# Tuning an antibody Fv against a DUF4160 domain-containing protein

The starting design was an antibody Fv that sat across a helix and neighbouring strands and loops of a DUF4160 domain-containing protein from Bacteroidota. All structures were computed rather than measured, as was the verdict on whether each swap strengthened, weakened or maintained binding.

Target: MFSYALLEPGCYYLIQEKENAPLMMVHISVASDYCMYVCKYGEEEVMEWKKKTDPIFDIIELLSDNVVRDWQEVYNSTQDTYDYEEDEE

Starting design: VH: QVQLVESGGGLIQPGGSLRLSCAVSGFTLINQVMTWVRQAPGKGLEWVSVILLYGITRYADSVVGRFTISRDNSKNTLYLQMNSLRAEDTAVYYCASPKQYWRYRGSFAYWGQGTLVTVSS VL: DIQMTQSPSTLSASVGDRVTITCRASQSISNELAWYQQKPGKAPKLLIYDATSLQSGVPSRFSGSGSGTEFTLTISSLQPDDFATYYCQQYYSLFRYTFGQGTKVDIK

Backbone model:
């Protein structure tokens, strides 16, 4: 069992927040004395405050710049994931 | 120990539809990046589609809007739904995966043996 | 798109020869390149990842070198099992993986 206190501000990590949860990339944006502001990259980006004592089931990897770039491109991309009728105007 | 097995290929007329399956054993799909790569007869390899964590998908320009990649985590099976098929879609279709995306990214260590799709009148 | 250009397209070689295959990228891809071997009727087999790292189970006669835009695959002493087609592939761009056109290594 780990906690958010182990994560360094400015870094991206691959974590398993709870047992049996899917792996998730998180970005540690800033830290205060007791809390961290994090971005969680699931189905969508979610920003939230975490206590440094909040648990993490497993910390899998400190992510390299190239993996981060890939995931940033995913969330910045405009290509649809479905067969929609897109407005082409 | 890891095994990928494609199925669902066959002969189809232009404009038709076909669904390919990739049965996966030796790892669970939920934490993996899965890819379809195709090879036209006598030609090179062409990336087709990828499915990422949380079901985010991306497609090659040649197939976007016609093909849909998906997975069923409970069956540990990857799918490629192919609609509006064209002659140029004729190829062997492989499913592929890196060992672990966060270390190996798009270097594909695991491949199926492929399934042939022939689109012909 | 990042274009990958292999040379030569075909080569003829004898068992024991040193074989070198070149792959050039249309822009820098750092070390984010893989090499594959493919035999007729078979799936591609990963040989090298990250330009120089040997995949588990691949014979040590295979080696990769290069970074940026120029990469080579070398087979130090060609064996009968090595007659195949070889592909390079970049994965610098997640959504736009591209392969070289292939290099067929034939028996002389």
């Amino acid at each position: 069992m780990f906690s958010y206190a182990l994560l360094e501000p400015g870094c991206y990590y691959l974590i398993q927040e709870k047992e049996n949860a899917p792996l998730m990339m998180v970005h540690i944006s800033v830290a205060s004395d007791y809390c961290m502001y994090v971005c969680k990259y699931g189905e969508e980006e979610v920003m939230e405050w975490k206590k440094k004592t909040d648990p993490i089931f497993d910390i899998i990897e400190l992510l390299s710049d190239n993996v981060v770039r890939d995931w940033q491109e995913v969330y910045n991309s405009t290509q649809d994931t479905y067969d929609y009728e897109e407005d082409e105007e | 120990q890891v095994q990928l097995v494609e199925s669902g290929g066959g002969l189809i007329q232009p404009g038709g539809s076909l669904r390919l399956s990739c049965a996966v054993s030796g790892f669970t799909l939920i934490n993996q990046v899965m890819t379809w790569v195709r090879q036209a007869p006598g030609k090179g390899l062409e990336w087709v589609s990828v499915i990422l964590l949380y079901g985010i998908t991306r497609y090659a320009d040649s197939v976007v809007g016609r093909f849909t990649i998906s997975r069923d985590n409970s069956k540990n099976t990857l799918y490629l739904q192919m609609n509006s098929l064209r002659a140029e879609d004729t190829a062997v279709y492989y499913c592929a995966s890196p060992k672990q995306y966060w270390r190996y990214r798009g270097s594909f260590a695991y491949w199926g043996q492929g399934t042939l799709v022939t689109v012909s009148s | 798109d990042i274009q990958m250009t292999q040379s030569p397209s075909t080569l003829s070689a004898s068992v024991g020869d040193r074989v070198t295959i070149t792959c050039r990228a249309s822009q820098s891809i750092s070390n984010e390149l893989a090499w594959y071997q493919q035999k007729p009727g078979k799936a591609p087999k990963l040989l090298i990842y990250d330009a120089t790292s040997l995949q588990s189970g691949v014979p040590s006669r295979f080696s990769g070198s290069g970074s940026g835009t120029e990469f080579t695959l070398t087979i130090s002493s060609l064996q009968p099992d090595d007659f195949a087609t070889y592909y390079c592939q970049q994965y610098y761009s997640l959504f736009r993986y591209t392969f070289g056109q292939g290099t067929k290594v034939d028996i002389k």

Numbering runs sequentially along each chain. Antibody residues are marked HC (heavy chain) or LC (light chain), and unmarked residues are the target's.

CDR-H1 and CDR-H2 met the target loop at P22 and L23, with CDR-H2 extending to W71, V74 and Y75 on the helix. In CDR-H3, HC W102 lay against L14, L23, I60 and E61, while HC R103 and HC R105 formed salt bridges with E61 and D70. The light chain covered the helix from N66 to V74. Each round began from the best design so far, called the parent sequence.

## Round 1: LC F95M

LC F95M was predicted to be neutral, and the parent sequence stayed. In CDR-L3, methionine leaned on V74 just as phenylalanine had, suggesting that another sizeable hydrophobic side chain could do this job.

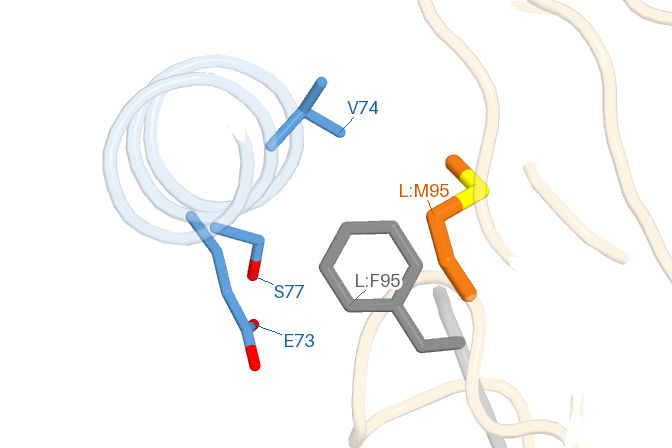
LC F95M beside target E73, V74 and S77, with the old side chain gray, the new one orange and target residues blue. Throughout, dashed lines are the polar contacts of just the one model drawn; the discussion ignores those that don't recur across predictions.

## Round 2: HC Y59N/Y101H/R105L

With HC Y59N/Y101H/R105L, predicted affinity was much lower, and the complex could not be modelled reliably. In the parent sequence, HC Y59 had bonded to Q79 through its backbone, while HC Y101 hydrogen-bonded to D70 and HC R105 paired with its charge. Disturbing both partners of D70 was a plausible cause, though the swaps were not separated.

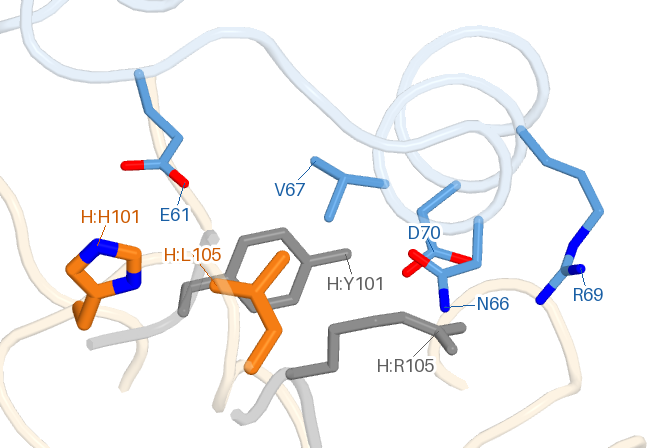
HC R105L and Y101H, overlaid on the earlier pose, near target E61, N66, V67, R69 and D70.

## Round 3: HC Y54F

HC Y54F weakened the modelled interaction and left the pose uncertain. This CDR-H2 tyrosine had rested against P22, G42 and E43 and hydrogen-bonded to the L23 backbone. Phenylalanine lacks only the hydroxyl, so that polar anchor probably mattered.

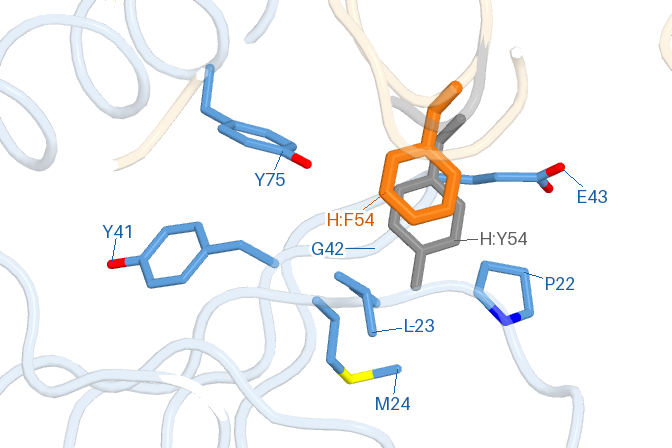
HC Y54F among target P22, L23, G42 and E43.

## Round 4: HC R103N with LC E32Q/L94F

Combining HC R103N with LC E32Q/L94F was predicted to be deleterious, and no dependable pose emerged. The neutral amides could not reproduce the salt bridges from HC R103 to E61 and from LC E32 to R69. LC L94F also put a ring where leucine had touched D70. Any of these could have contributed.

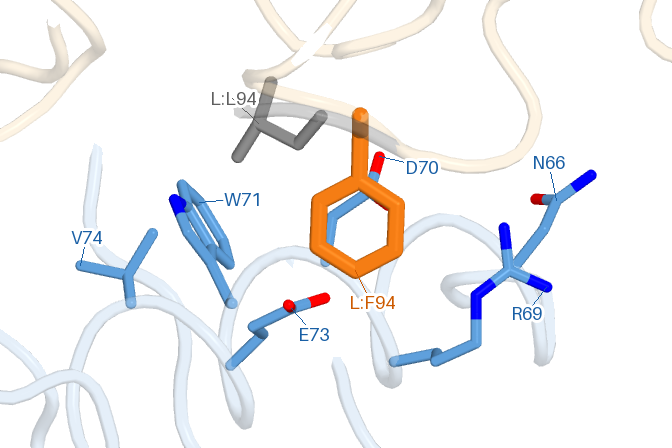
LC L94F, overlaid on the earlier pose, near target R69, D70, E73 and V74.

## Round 5: HC R58K

Predicted affinity was essentially unchanged by HC R58K, so the parent sequence was retained. The CDR-H2 arginine had hydrogen-bonded to S77 and the V74 backbone and touched Q79, whereas lysine only grazed S77 and D80. The pose moved, and HC I56 lost Y75. Those contacts apparently contributed little overall.

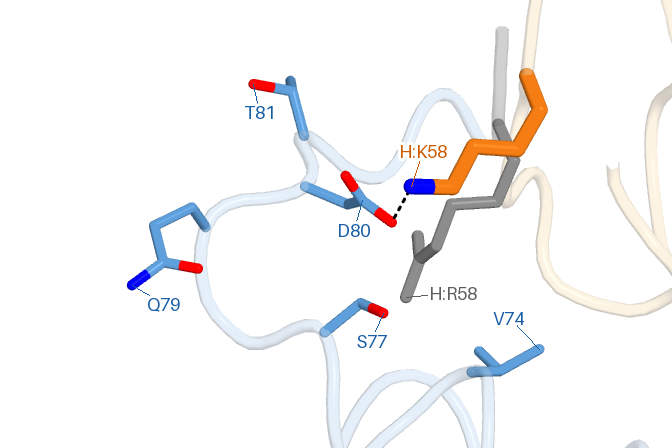
HC R58K near target V74, S77, Q79 and D80.

## Round 6: HC N31R

HC N31R lowered predicted affinity, and the Fv could no longer be placed with confidence. The CDR-H1 asparagine had nestled against L23 and hydrogen-bonded to its backbone. Arginine may have been too long for such a close approach.

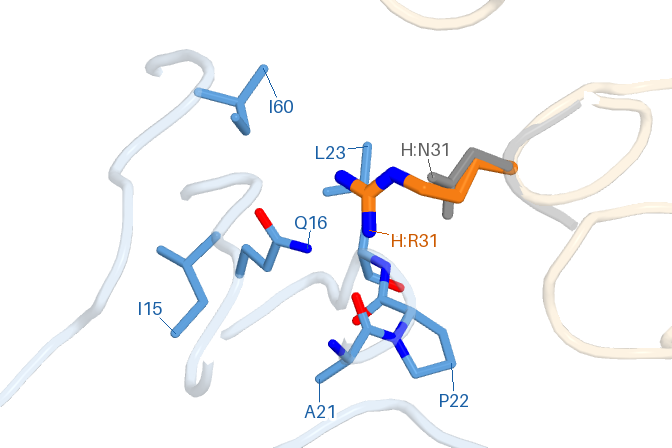
HC N31R, overlaid on the earlier pose, near target P22, L23 and I60.

## Round 7: LC L94S

The modelled interaction got stronger with LC L94S, which entered the parent sequence. Leucine had simply lain against D70, but serine also hydrogen-bonded to it and touched E73. A compact side chain probably suited this acidic stretch better.

Elsewhere, HC L52 gained W71, HC Y101 gained V67 and LC F95 gained D70, while HC I56 lost Y75 and HC W102 lost I60.

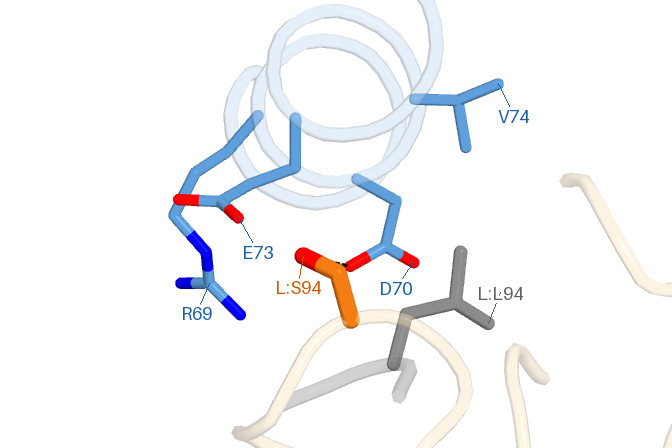
LC L94S beside target D70 and E73.

## Round 8: HC Y101S

HC Y101S was predicted to be strongly deleterious and gave no trustworthy pose. The tyrosine had covered V67, D70 and W71 and hydrogen-bonded to D70. Serine kept a hydroxyl but had neither the reach nor the ring, suggesting that this site needed bulk.

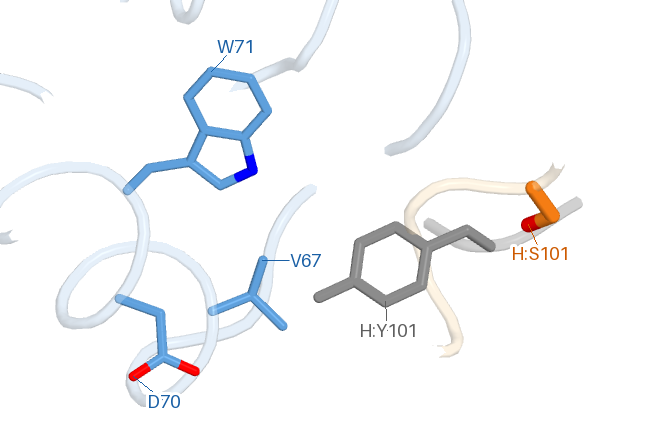
HC Y101S near target V67, D70 and W71.

## Round 9: HC R58I/R105N with LC F95R

Predicted affinity fell steeply for HC R58I/R105N with LC F95R, and the binding mode became uncertain. HC R58 had been only skimming V74 and S77. HC R105N, however, removed the charge paired with D70, and LC F95R introduced a charge where a ring had met D70, W71 and V74. These latter swaps seemed likelier causes, but neither was isolated.

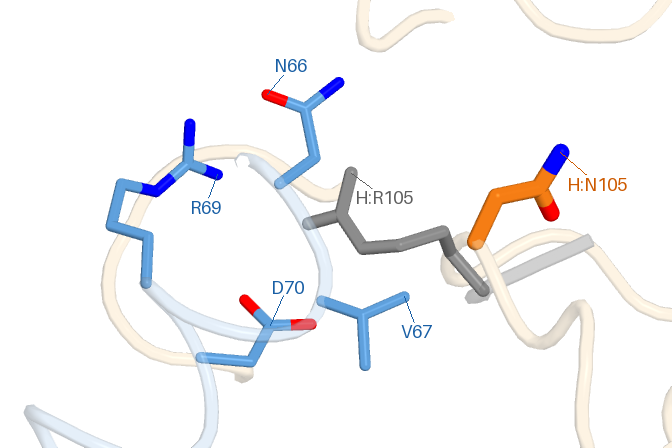
HC R105N, overlaid on the earlier pose, near target N66, V67, R69 and D70.

## Round 10: HC Y101W/Y104H with LC S94P

Predicted affinity was much higher for HC Y101W/Y104H with LC S94P, and all three swaps were carried forward. HC W101 traded tyrosine's contacts with V67 and D70 for L14, keeping W71, and HC W102 regained I60. LC P94 still touched D70 and E73, without serine's hydrogen bond. Neither residue at HC 104 made lasting target contact.

A broader ring bridging strand and helix was an attractive explanation, but no single swap could be credited.

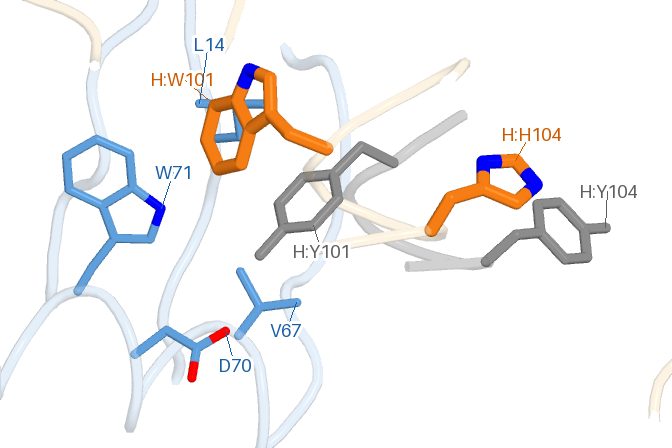
HC Y101W and Y104H with target L14, V67, D70 and W71.

## Round 11: HC R105Q

HC R105Q made the modelled interaction much weaker. Arginine had lain along N66 and V67 and formed a salt bridge with D70, whereas glutamine offered only a hydrogen bond to D70. HC W102 lost L23, and the acidic LC E32 ended up near D70. Arginine's charge and reach apparently outweighed any repulsion from nearby R69.

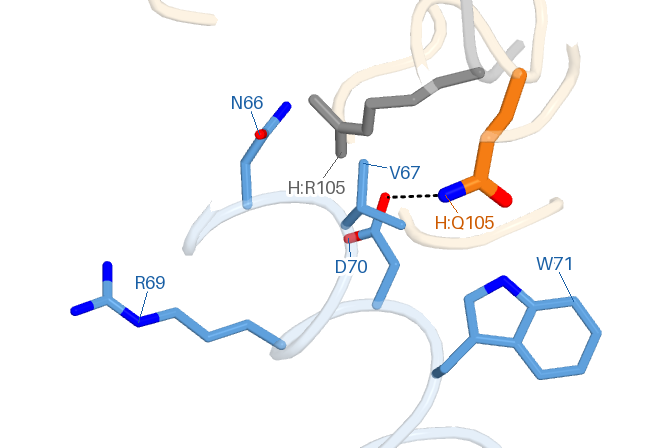
HC R105Q near target N66, V67, R69 and D70.

## Round 12: HC L53F with LC Y91N/P94W

HC L53F with LC Y91N/P94W was predicted to be highly deleterious. HC F53 kept W71 but lost L23, LC W94 kept D70 but lost E73, and LC 91 had no steady contact either way. The Fv shifted, bringing HC R58 onto Q79 and pulling LC F95 off D70 and W71. Either larger side chain might have upset the fit.

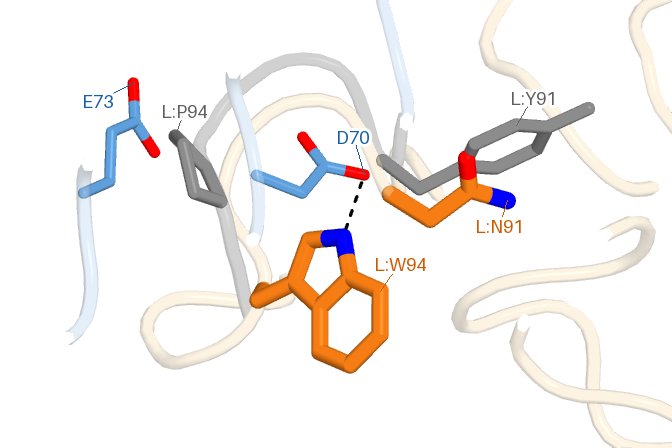
LC P94W and Y91N with target D70 and E73.

## Round 13: HC L53F

On its own, HC L53F gave a much lower predicted affinity, so it could have sufficed for the previous round's loss. Like leucine, phenylalanine touched L23 and W71, but HC Y54 lost its hydrogen bond to L23 and HC W102 lost that residue too. New contacts from HC Y59 to Q79 and HC W101 to V67 did not compensate. The ring probably crowded its neighbours away from L23.

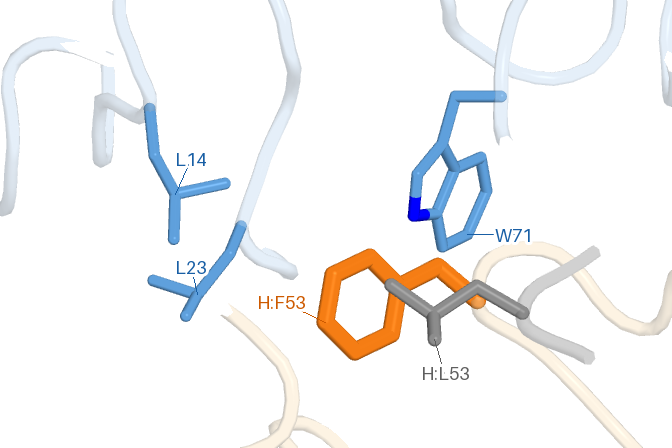
HC L53F among target L14, L23 and W71.

## Round 14: HC Y54Q

The modelled interaction weakened sharply with HC Y54Q, and its geometry was unreliable. Glutamine can hydrogen-bond, but has no ring to lay against P22, G42 and E43. Together with round 3, this suggested that the site needed both tyrosine's ring and its hydroxyl.

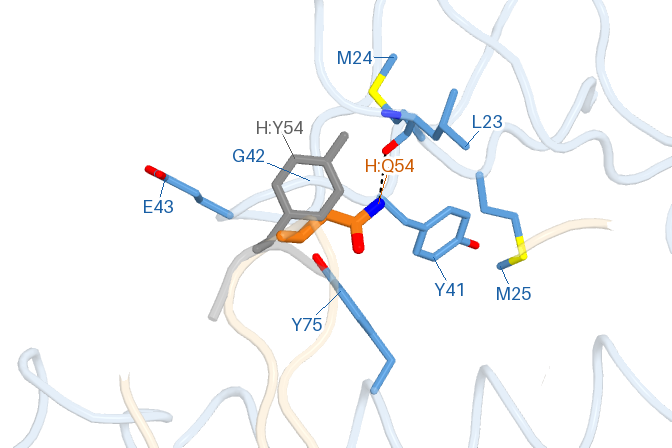
HC Y54Q near target L23, Y41, G42 and E43.

## Round 15: HC N31S/L53E/I56S

For HC N31S/L53E/I56S, predicted affinity was far lower. HC S31 preserved asparagine's contacts with L23, including the hydrogen bond. The pose moved, however, with HC E53 only brushing L23, M24 and W71, and HC S56 scarcely reaching V74. Lost hydrophobic contact in CDR-H2 was the likely cost, although the swaps came together.

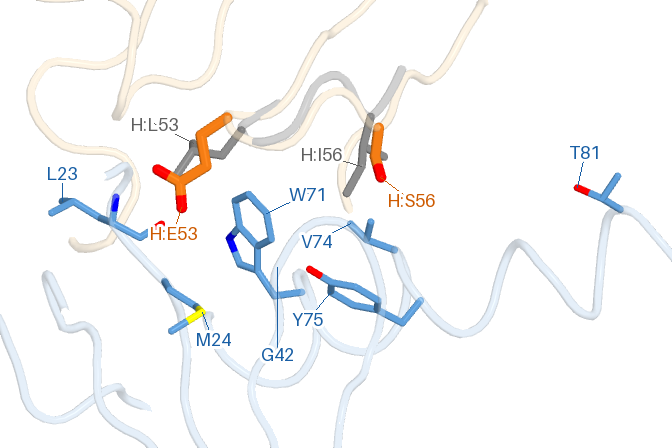
HC L53E and I56S near target L23, M24, W71 and V74.

## Round 16: LC F95A

LC F95A was predicted to be markedly deleterious. Phenylalanine had covered D70, W71 and V74, but alanine held no contact. HC L52 lost W71, HC Y54 picked it up, and LC E32 approached the like-charged D70. Since methionine had been tolerated earlier, hydrophobic bulk seemed more important than aromaticity.

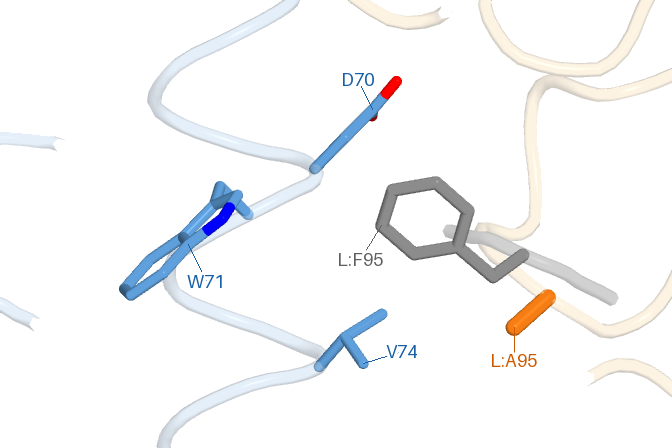
LC F95A facing target D70, W71 and V74.

## Round 17: HC I56K

HC I56K raised predicted affinity and joined the parent sequence. Isoleucine had touched only V74. Lysine kept that contact, added Y75 and hydrogen-bonded to the E43 backbone. Its hydrocarbon stem probably stood in for isoleucine while its amine reached the neighbouring loop.

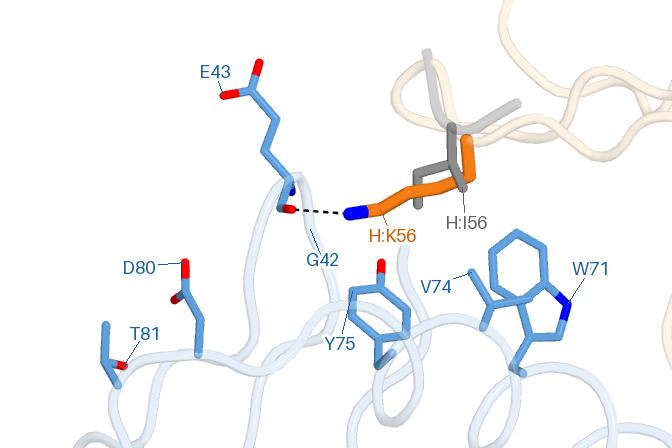
HC I56K among target E43, V74 and Y75.

## Round 18: LC P94S

LC P94S was predicted to be neutral, so proline stayed. Serine kept the contacts with D70 and E73 and restored the hydrogen bond to D70, while HC R105 came near the like-charged R69. The tie suggested that compactness mattered more than that bond, and that the gain in round 10 came mainly from the HC swaps.

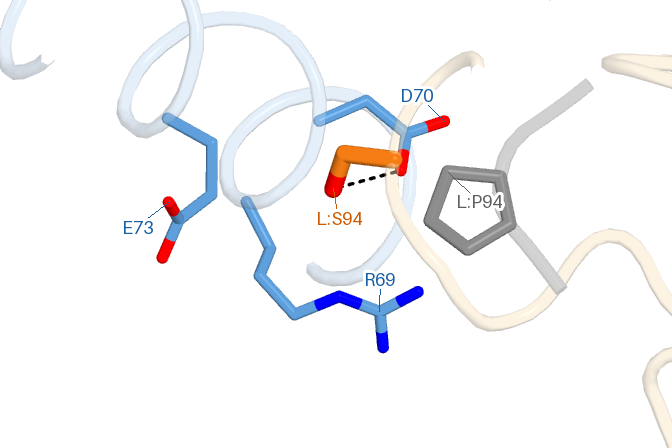
LC P94S near target R69, D70 and E73.

## The final design

The best design was that of round 17, carrying HC I56K/Y101W/Y104H and LC L94P relative to the start. Its predicted affinity was much higher than the starting design's, and its interface was modelled with confidence.

Final design: VH: QVQLVESGGGLIQPGGSLRLSCAVSGFTLINQVMTWVRQAPGKGLEWVSVILLYGKTRYADSVVGRFTISRDNSKNTLYLQMNSLRAEDTAVYYCASPKQWWRHRGSFAYWGQGTLVTVSS VL: DIQMTQSPSTLSASVGDRVTITCRASQSISNELAWYQQKPGKAPKLLIYDATSLQSGVPSRFSGSGSGTEFTLTISSLQPDDFATYYCQQYYSPFRYTFGQGTKVDIK

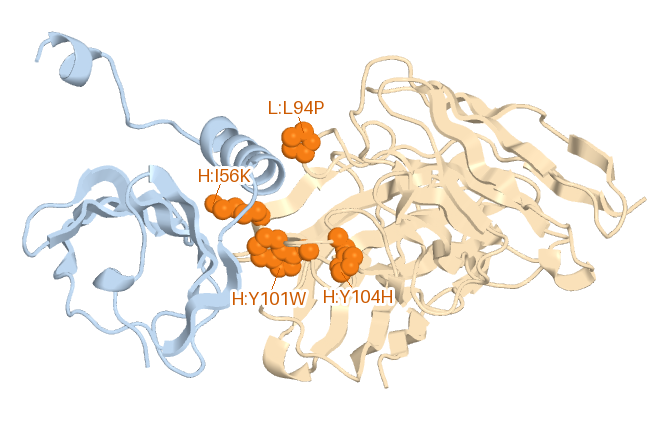
The final complex, with the target pale blue, the binder pale orange and side chains that differ from the start as orange spheres.

## What this target wants from a binder

The predictions favoured close hydrophobic cover of L14, L23, W71 and V74. That meant a large aromatic at HC 101, leucine at HC 53, and phenylalanine or, on the starting design, methionine at LC 95. HC L52 and HC W102 also covered this surface but were never varied.

Around it, they favoured tyrosine at HC 54 and a short polar residue at HC 31 for the L23 backbone, and lysine at HC 56 for the E43 backbone. D70 was best served by arginine at HC 105 and a compact serine or proline at LC 94. HC R103 paired with E61, though it was only changed in combination.

The models argued against shrinking HC 101 or LC 95, enlarging HC 31 or HC 53, stripping the ring or hydroxyl from HC Y54, and neutralising HC R105.